The target is a sequence from the phosphoglycerate kinase of Stenotrophomonas, a glycolytic enzyme. Its site spans strands, neighbouring loops and a helical face, and the binder is an antibody Fv.

Target sequence: MGLDMFAGKTRKDVVDNTAVPIMEWRKHPDLHGYMQALYASRSGCKDPMKFNKKPLFLSRQDLEDLRQAVLSGQLPKTEGHFFGESLPEEQHFDLIFIDGACRLIDQGWNVFYDSWW

Starting binder: VH: DVQLQESGPSLVKPSQTLSLTCSVTGDDIKKGRNSWIRKFPGNRLEYMGYVRYEGQIYYNPSLKSRISITRDTSKNQYYLDLNSVTTEDTATYYCANRQLQYWGQGTLVTVSA VL: DIVLTQSPATLSVTPGNSVSLSCRASQSIDYFLHWYQQKSHESPRLLIKYATYRVSGIPSRFSGSGSGTDFTLSINSVETEDFGMYFCQQSYDLPLTFGGGTKLEIK

Every structure and effect on binding here is computed, not measured. Numbering is sequential along each chain; binder residues carry VH or VL, and unmarked residues are the target's. Each mutant is built from and compared with the incumbent, the best design so far.

VH Gly32 in CDR-H1 has no steady contact, and VH Gln56 in CDR-H2 grazes Val15 and Asp16. Which direction does predicted binding move with VH G32R and VH Q56S?

Downward, and both are discarded. The mutant has no reliable pose, so neither substitution can be singled out.

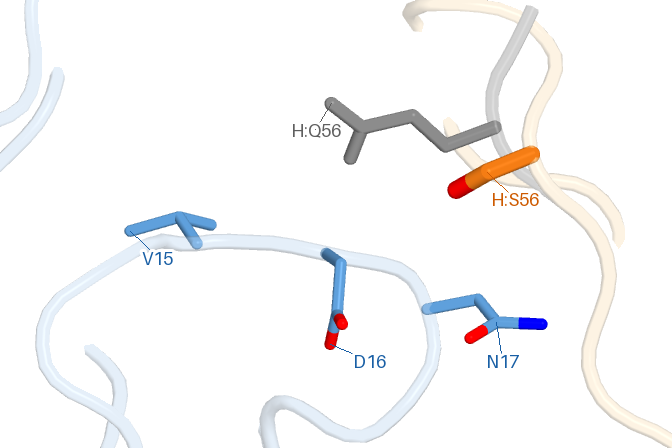
VH Q56S near Val15, Asp16 and Asn17, with the old side chain gray, the new one orange and target residues blue. Throughout, dashed lines are the polar contacts of just the one model drawn; the text counts only contacts that most of the models share.

VH Lys31 hydrogen-bonds to the Gly2 backbone and lies against Asp4 and Trp116, while VH Ile57 makes a backbone hydrogen bond to Asn17. Is predicted binding preserved with VH K31R and VH I57T?

Yes, essentially, so the incumbent stays. Arginine adds a salt bridge to Asp4 and reaches Met1, but threonine only brushes Asn17. Gain and loss may cancel.

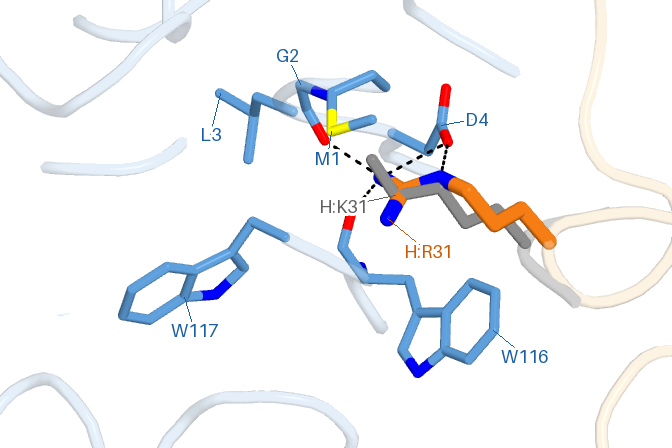
VH K31R with Met1, Gly2, Asp4 and Trp116.

VH Arg52 in CDR-H2 skims Val15, Asp16 and Ala19, and VL Tyr53 in CDR-L2 rests on Phe93. What would you expect from VH R52W with VL Y53V?

Expect stronger binding; this becomes the incumbent. Valine keeps the Phe93 contact, while tryptophan spreads over Phe6, Ala19, Val20, Pro21 and Phe112. A broad ring plausibly suits this nonpolar patch better than a charge, though the substitutions are not tested apart.

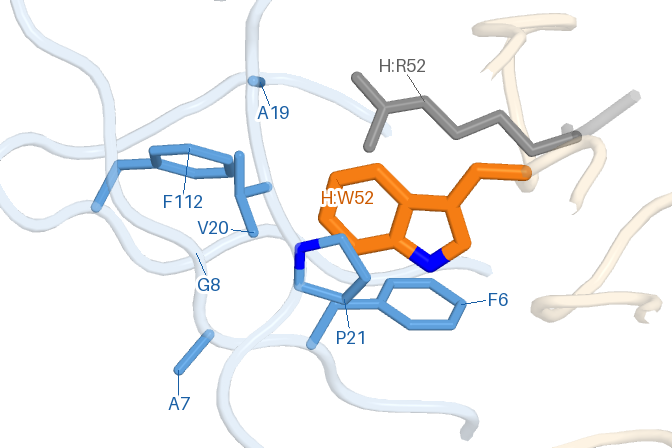
VH R52W with Phe6, Ala19, Val20, Pro21 and Phe112.

VL Tyr31 hardly reaches Ile96, whereas VL Tyr50 sits against Met23, Phe93 and Ile96. Judge VL Y31F with VL Y50L: does predicted binding drop?

No, it holds steady, and the incumbent remains. Phenylalanine meets Arg103, and leucine keeps tyrosine's partners, suggesting that an aromatic ring is not essential at VL 50.

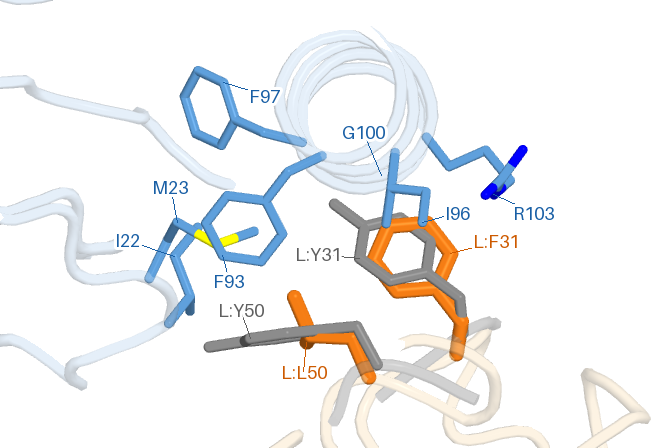
VL Y50L and VL Y31F with Met23, Phe93, Ile96 and Arg103.

VH Trp52 covers the patch around Phe6 and Pro21. Which way does modelled binding move with VH W52V alone?

Sharply downward, so tryptophan stays. No dependable pose emerges. Valine is also nonpolar, but probably far too small to span this surface.

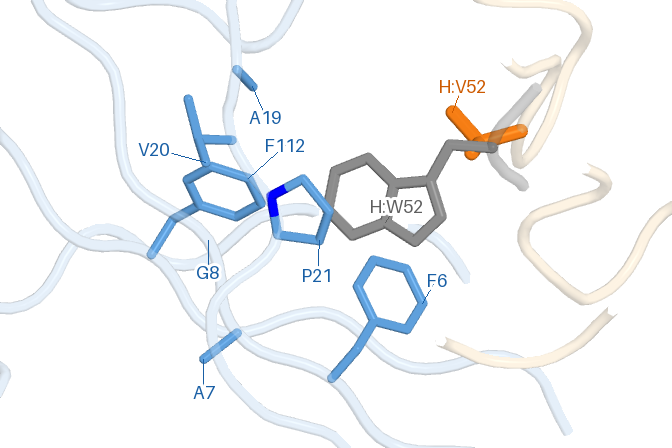
VH W52V with Phe6, Ala19, Val20, Pro21 and Phe112.

VH Tyr50 leans on Pro21, and VL Thr52 has no lasting contact. Is predicted binding preserved with VH Y50L and VL T52Y?

No, it is greatly reduced, and the mutant is dropped. The new tyrosine reaches Ile96, but leucine loses Pro21. Aromatic rings stack well on proline, which makes the VH substitution the likelier cause.

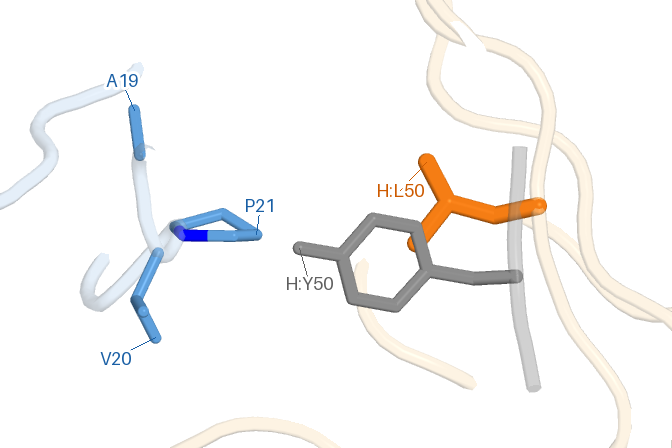
VH Y50L with Ala19, Val20 and Pro21.

VL Tyr92 in CDR-L3 hydrogen-bonds to Gln107 and, through its backbone, to Lys9. What would you expect from VL Y92L?

Expect stronger binding, and a new incumbent. Yet leucine makes no steady contact in this model, so the contacts do not explain the gain.

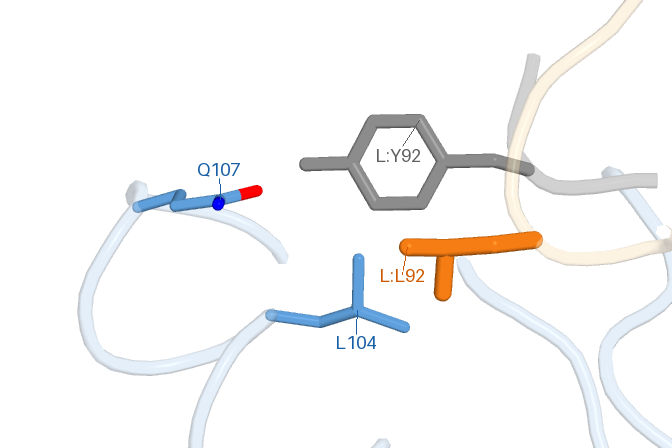
VL Y92L with Leu104 and Gln107.

VH Arg33 touches Pro21 and makes a backbone hydrogen bond to Glu24. VH Tyr53 lies on Phe6 and hydrogen-bonds to Asp114, and VL Leu94 touches Val20. Judge VH R33I, VH Y53D and VL L94F together: does predicted binding drop?

No, it stays level, and none is kept. Isoleucine holds Pro21 and phenylalanine holds Val20. Aspartate forms a salt bridge with Lys53 but sits near the like-charged Asp114, effects that may offset each other.

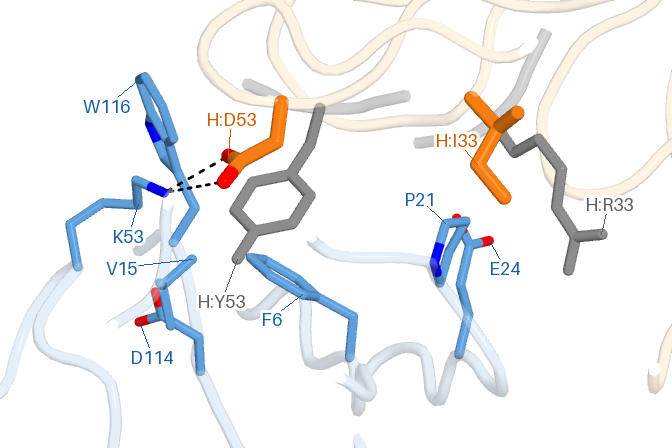
VH Y53D and VH R33I with Phe6, Pro21, Glu24, Lys53 and Asp114.

VH Tyr53 still meets Phe6 and Asp114, and VL Leu94 meets Val20. Which direction does computed binding take with VH Y53R and VL L94Q?

Downward, leaving the incumbent in place. Arginine gains a salt bridge to Asp114, but hydrogen bonds to Glu24 vanish elsewhere. Glutamine still touches Val20, and its polar amide may be a poor partner for that nonpolar side chain.

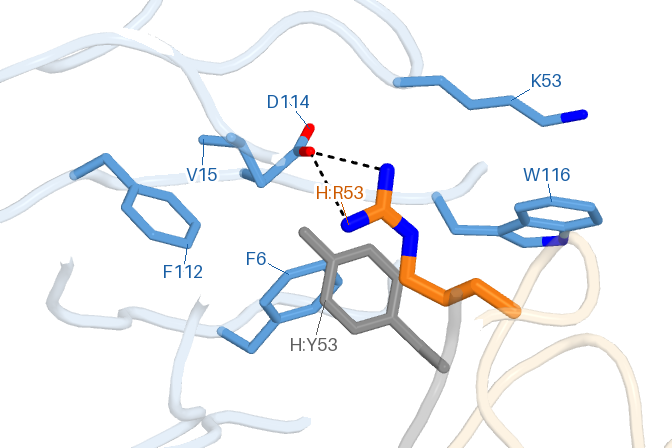
VH Y53R with Phe6, Lys53, Asp114 and Trp116.

VH Lys31 now rests on Asp4 and Trp116, and VL Val53 on Phe93. Is predicted binding preserved with VH K31R and the reversion VL V53Y?

Preserved and improved, so both carry forward. Arginine pairs with Asp4 and hydrogen-bonds to the Gly2 and Trp116 backbones, while tyrosine covers Glu89 as well as Phe93. Either could contribute, since VH K31R brought no net gain in its earlier pairing.

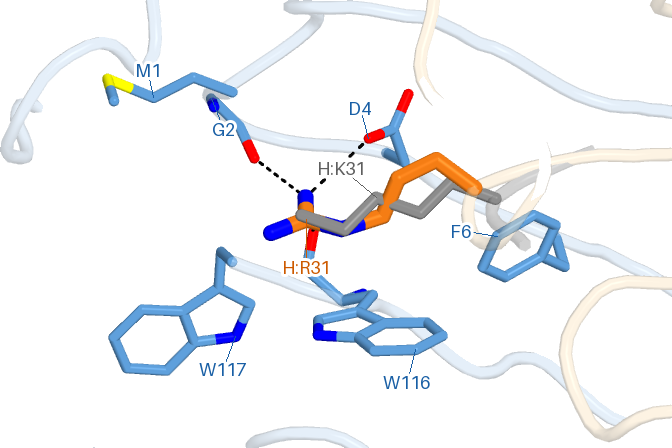
VH K31R with Gly2, Asp4 and Trp116.

VH Tyr53 contacts Phe6, Asp114 and Trp116, VL Asp30 in CDR-L1 forms a salt bridge with Arg103, and VL Tyr53 touches Glu89 and Phe93. What would you expect from VH Y53R, VL D30T and VL Y53L?

Expect tighter binding; this mutant takes over. Arginine now pairs with Asp4 while lying against Phe6 and Trp116. Threonine fits against Asp99, Gly100 and Arg103, and leucine against His92, Phe93 and Ile96. Broader helical packing may outweigh the lost salt bridge, but the credit cannot be divided.

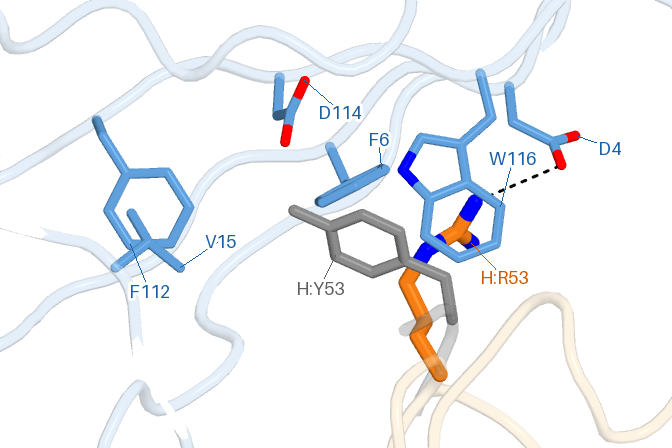
VH Y53R with Asp4, Phe6, Asp114 and Trp116.

VH Arg33 in CDR-H1 rests on Pro21. Judge VH R33K: does modelled binding drop?

No, it holds steady, and arginine is retained. Lysine touches Pro21 too, so the contact probably depends on the hydrocarbon stem they share.

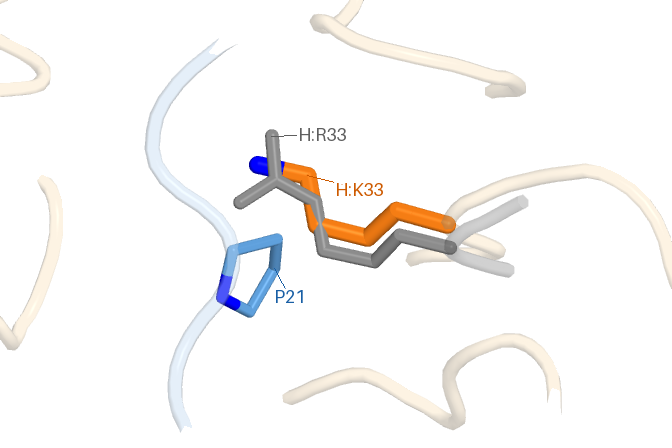
VH R33K with Pro21.

VH Trp52 lies across Phe6, Ala19, Val20 and Pro21. Where does predicted binding go with VH W52I?

Steeply downward, and the mutant is set aside. Isoleucine merely grazes Pro21. As with valine, a branched aliphatic side chain seems unable to replace the broad ring.

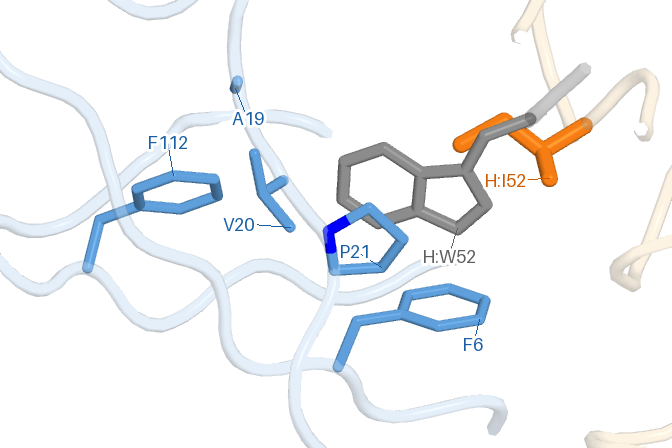
VH W52I with Phe6, Ala19, Val20 and Pro21.

VH Ile57 now only brushes Asn17, and VL Leu94 sits on Val20. Is computed binding preserved with VH I57Y and VL L94N?

No, it is reduced, and neither is adopted. Tyrosine engages Asn17 and asparagine stays on Val20, but VH Trp52 loses Ala19 and Val20. A polar amide at VL 94 again accompanies a decline, though never on its own.

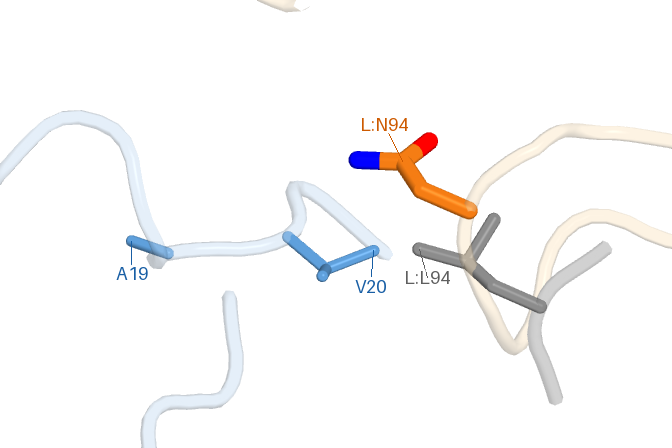
VL L94N with Ala19 and Val20.

VH Tyr50 touches Pro21, and VL Tyr50 touches Met23, Phe93 and Ile96. VL Leu92 now lies on Gly100 and Leu104, its backbone bonded to Lys9. What would you expect from VH Y50Q, VL Y50L and VL L92R?

Expect much weaker binding; the incumbent stands. With no trustworthy pose, the cause is uncertain. VL Y50L was tolerated before, which points toward losing the ring on Pro21 or placing a positive charge near Arg103 and Leu104.

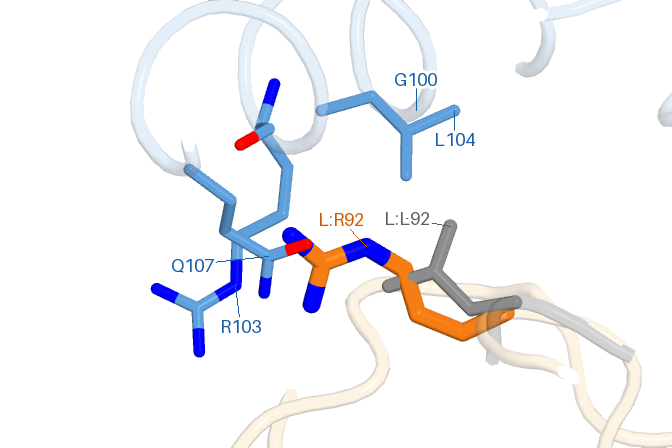
VL L92R, laid onto the earlier design's pose, with Gly100, Arg103, Leu104 and Gln107.

VL Thr52 now hydrogen-bonds to His92. Judge VL T52Y alone: does predicted binding drop?

No, it is about the same, so threonine stays. Tyrosine keeps the bond and adds packing against His92 and Ile96, to no clear benefit. This supports blaming VH Y50L for the earlier fall, although the background has changed.

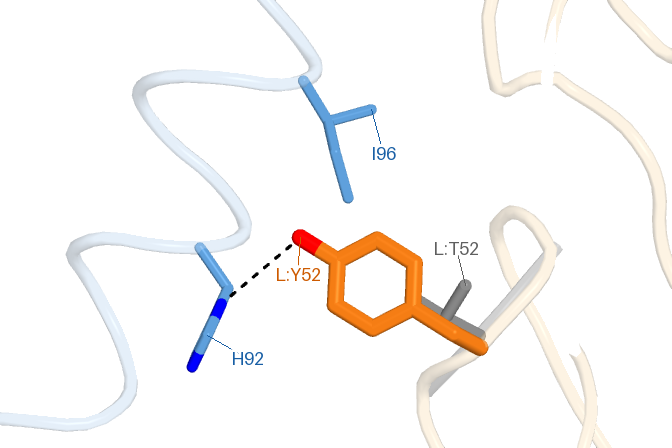
VL T52Y with His92 and Ile96.

VL Tyr50 nestles against Met23, Phe93 and Ile96, and VL Thr52 bonds to His92. Which direction does modelled binding move with VL Y50V and VL T52Q?

Far downward, and both are rejected. Each keeps its partners and glutamine adds Ile96, so local contacts explain little. However, VH Tyr50 loses Pro21 and VH Trp52 loses Ala19 and Val20, suggesting that the Fv shifts, perhaps because valine is too short.

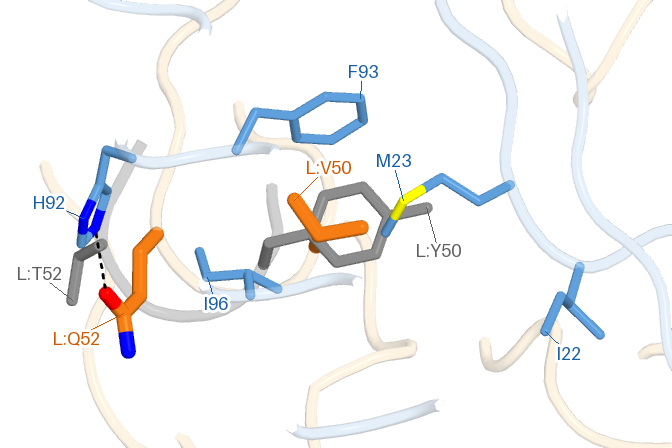
VL Y50V and VL T52Q with Met23, His92, Phe93 and Ile96.

VH Gly32 grazes Glu24, and VL Leu53 packs against His92, Phe93 and Ile96. Is predicted binding preserved with VH G32P and VL L53K?

No, it is much reduced, and the incumbent is unchanged. Lysine keeps only Phe93, while proline still just grazes Glu24. A charge may suit this largely nonpolar patch poorly, and proline may strain CDR-H1.

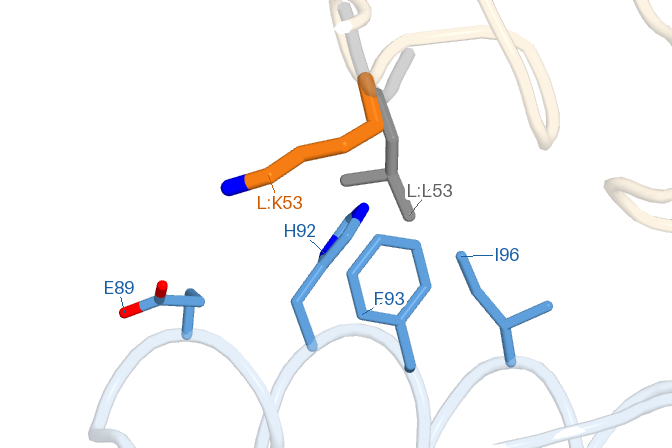
VL L53K with Glu89, His92, Phe93 and Ile96.

The best design overall carries VH K31R, R52W and Y53R with VL D30T, Y53L and Y92L. It is predicted to bind far better than the start, with a confidently modelled interface.

Final binder: VH: DVQLQESGPSLVKPSQTLSLTCSVTGDDIKRGRNSWIRKFPGNRLEYMGYVWREGQIYYNPSLKSRISITRDTSKNQYYLDLNSVTTEDTATYYCANRQLQYWGQGTLVTVSA VL: DIVLTQSPATLSVTPGNSVSLSCRASQSITYFLHWYQQKSHESPRLLIKYATLRVSGIPSRFSGSGSGTDFTLSINSVETEDFGMYFCQQSLDLPLTFGGGTKLEIK

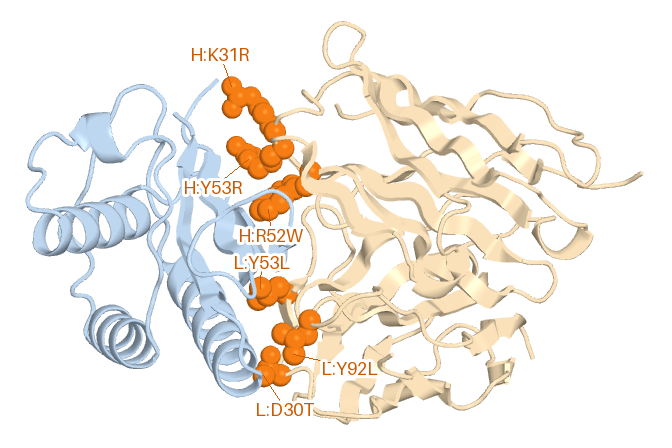
The whole final complex, with the target pale blue, the binder pale orange and side chains that differ from the start as orange spheres.

What does this target want from a binder?

Most clearly, the predictions favor tryptophan at VH 52, over Phe6, Ala19, Val20 and Pro21, apparently supported by tyrosine at VH 50. Arginines at VH 31 and 53 pair with Asp4, though neither is tested alone.

Against the helical face, they favor tyrosine or leucine at VL 50 and leucine at VL 53 around Phe93 and Ile96, threonine at VL 30, and leucine at VL 92. Val20 appears to prefer a nonpolar partner at VL 94, while VH 33 tolerates some variety.

They argue against small aliphatic side chains at VH 52. On less certain evidence from combined substitutions, they also disfavor replacing VH Gly32 or VH Tyr50, valine at VL 50, amides at VL 94, and positive charges at VL 53 or 92.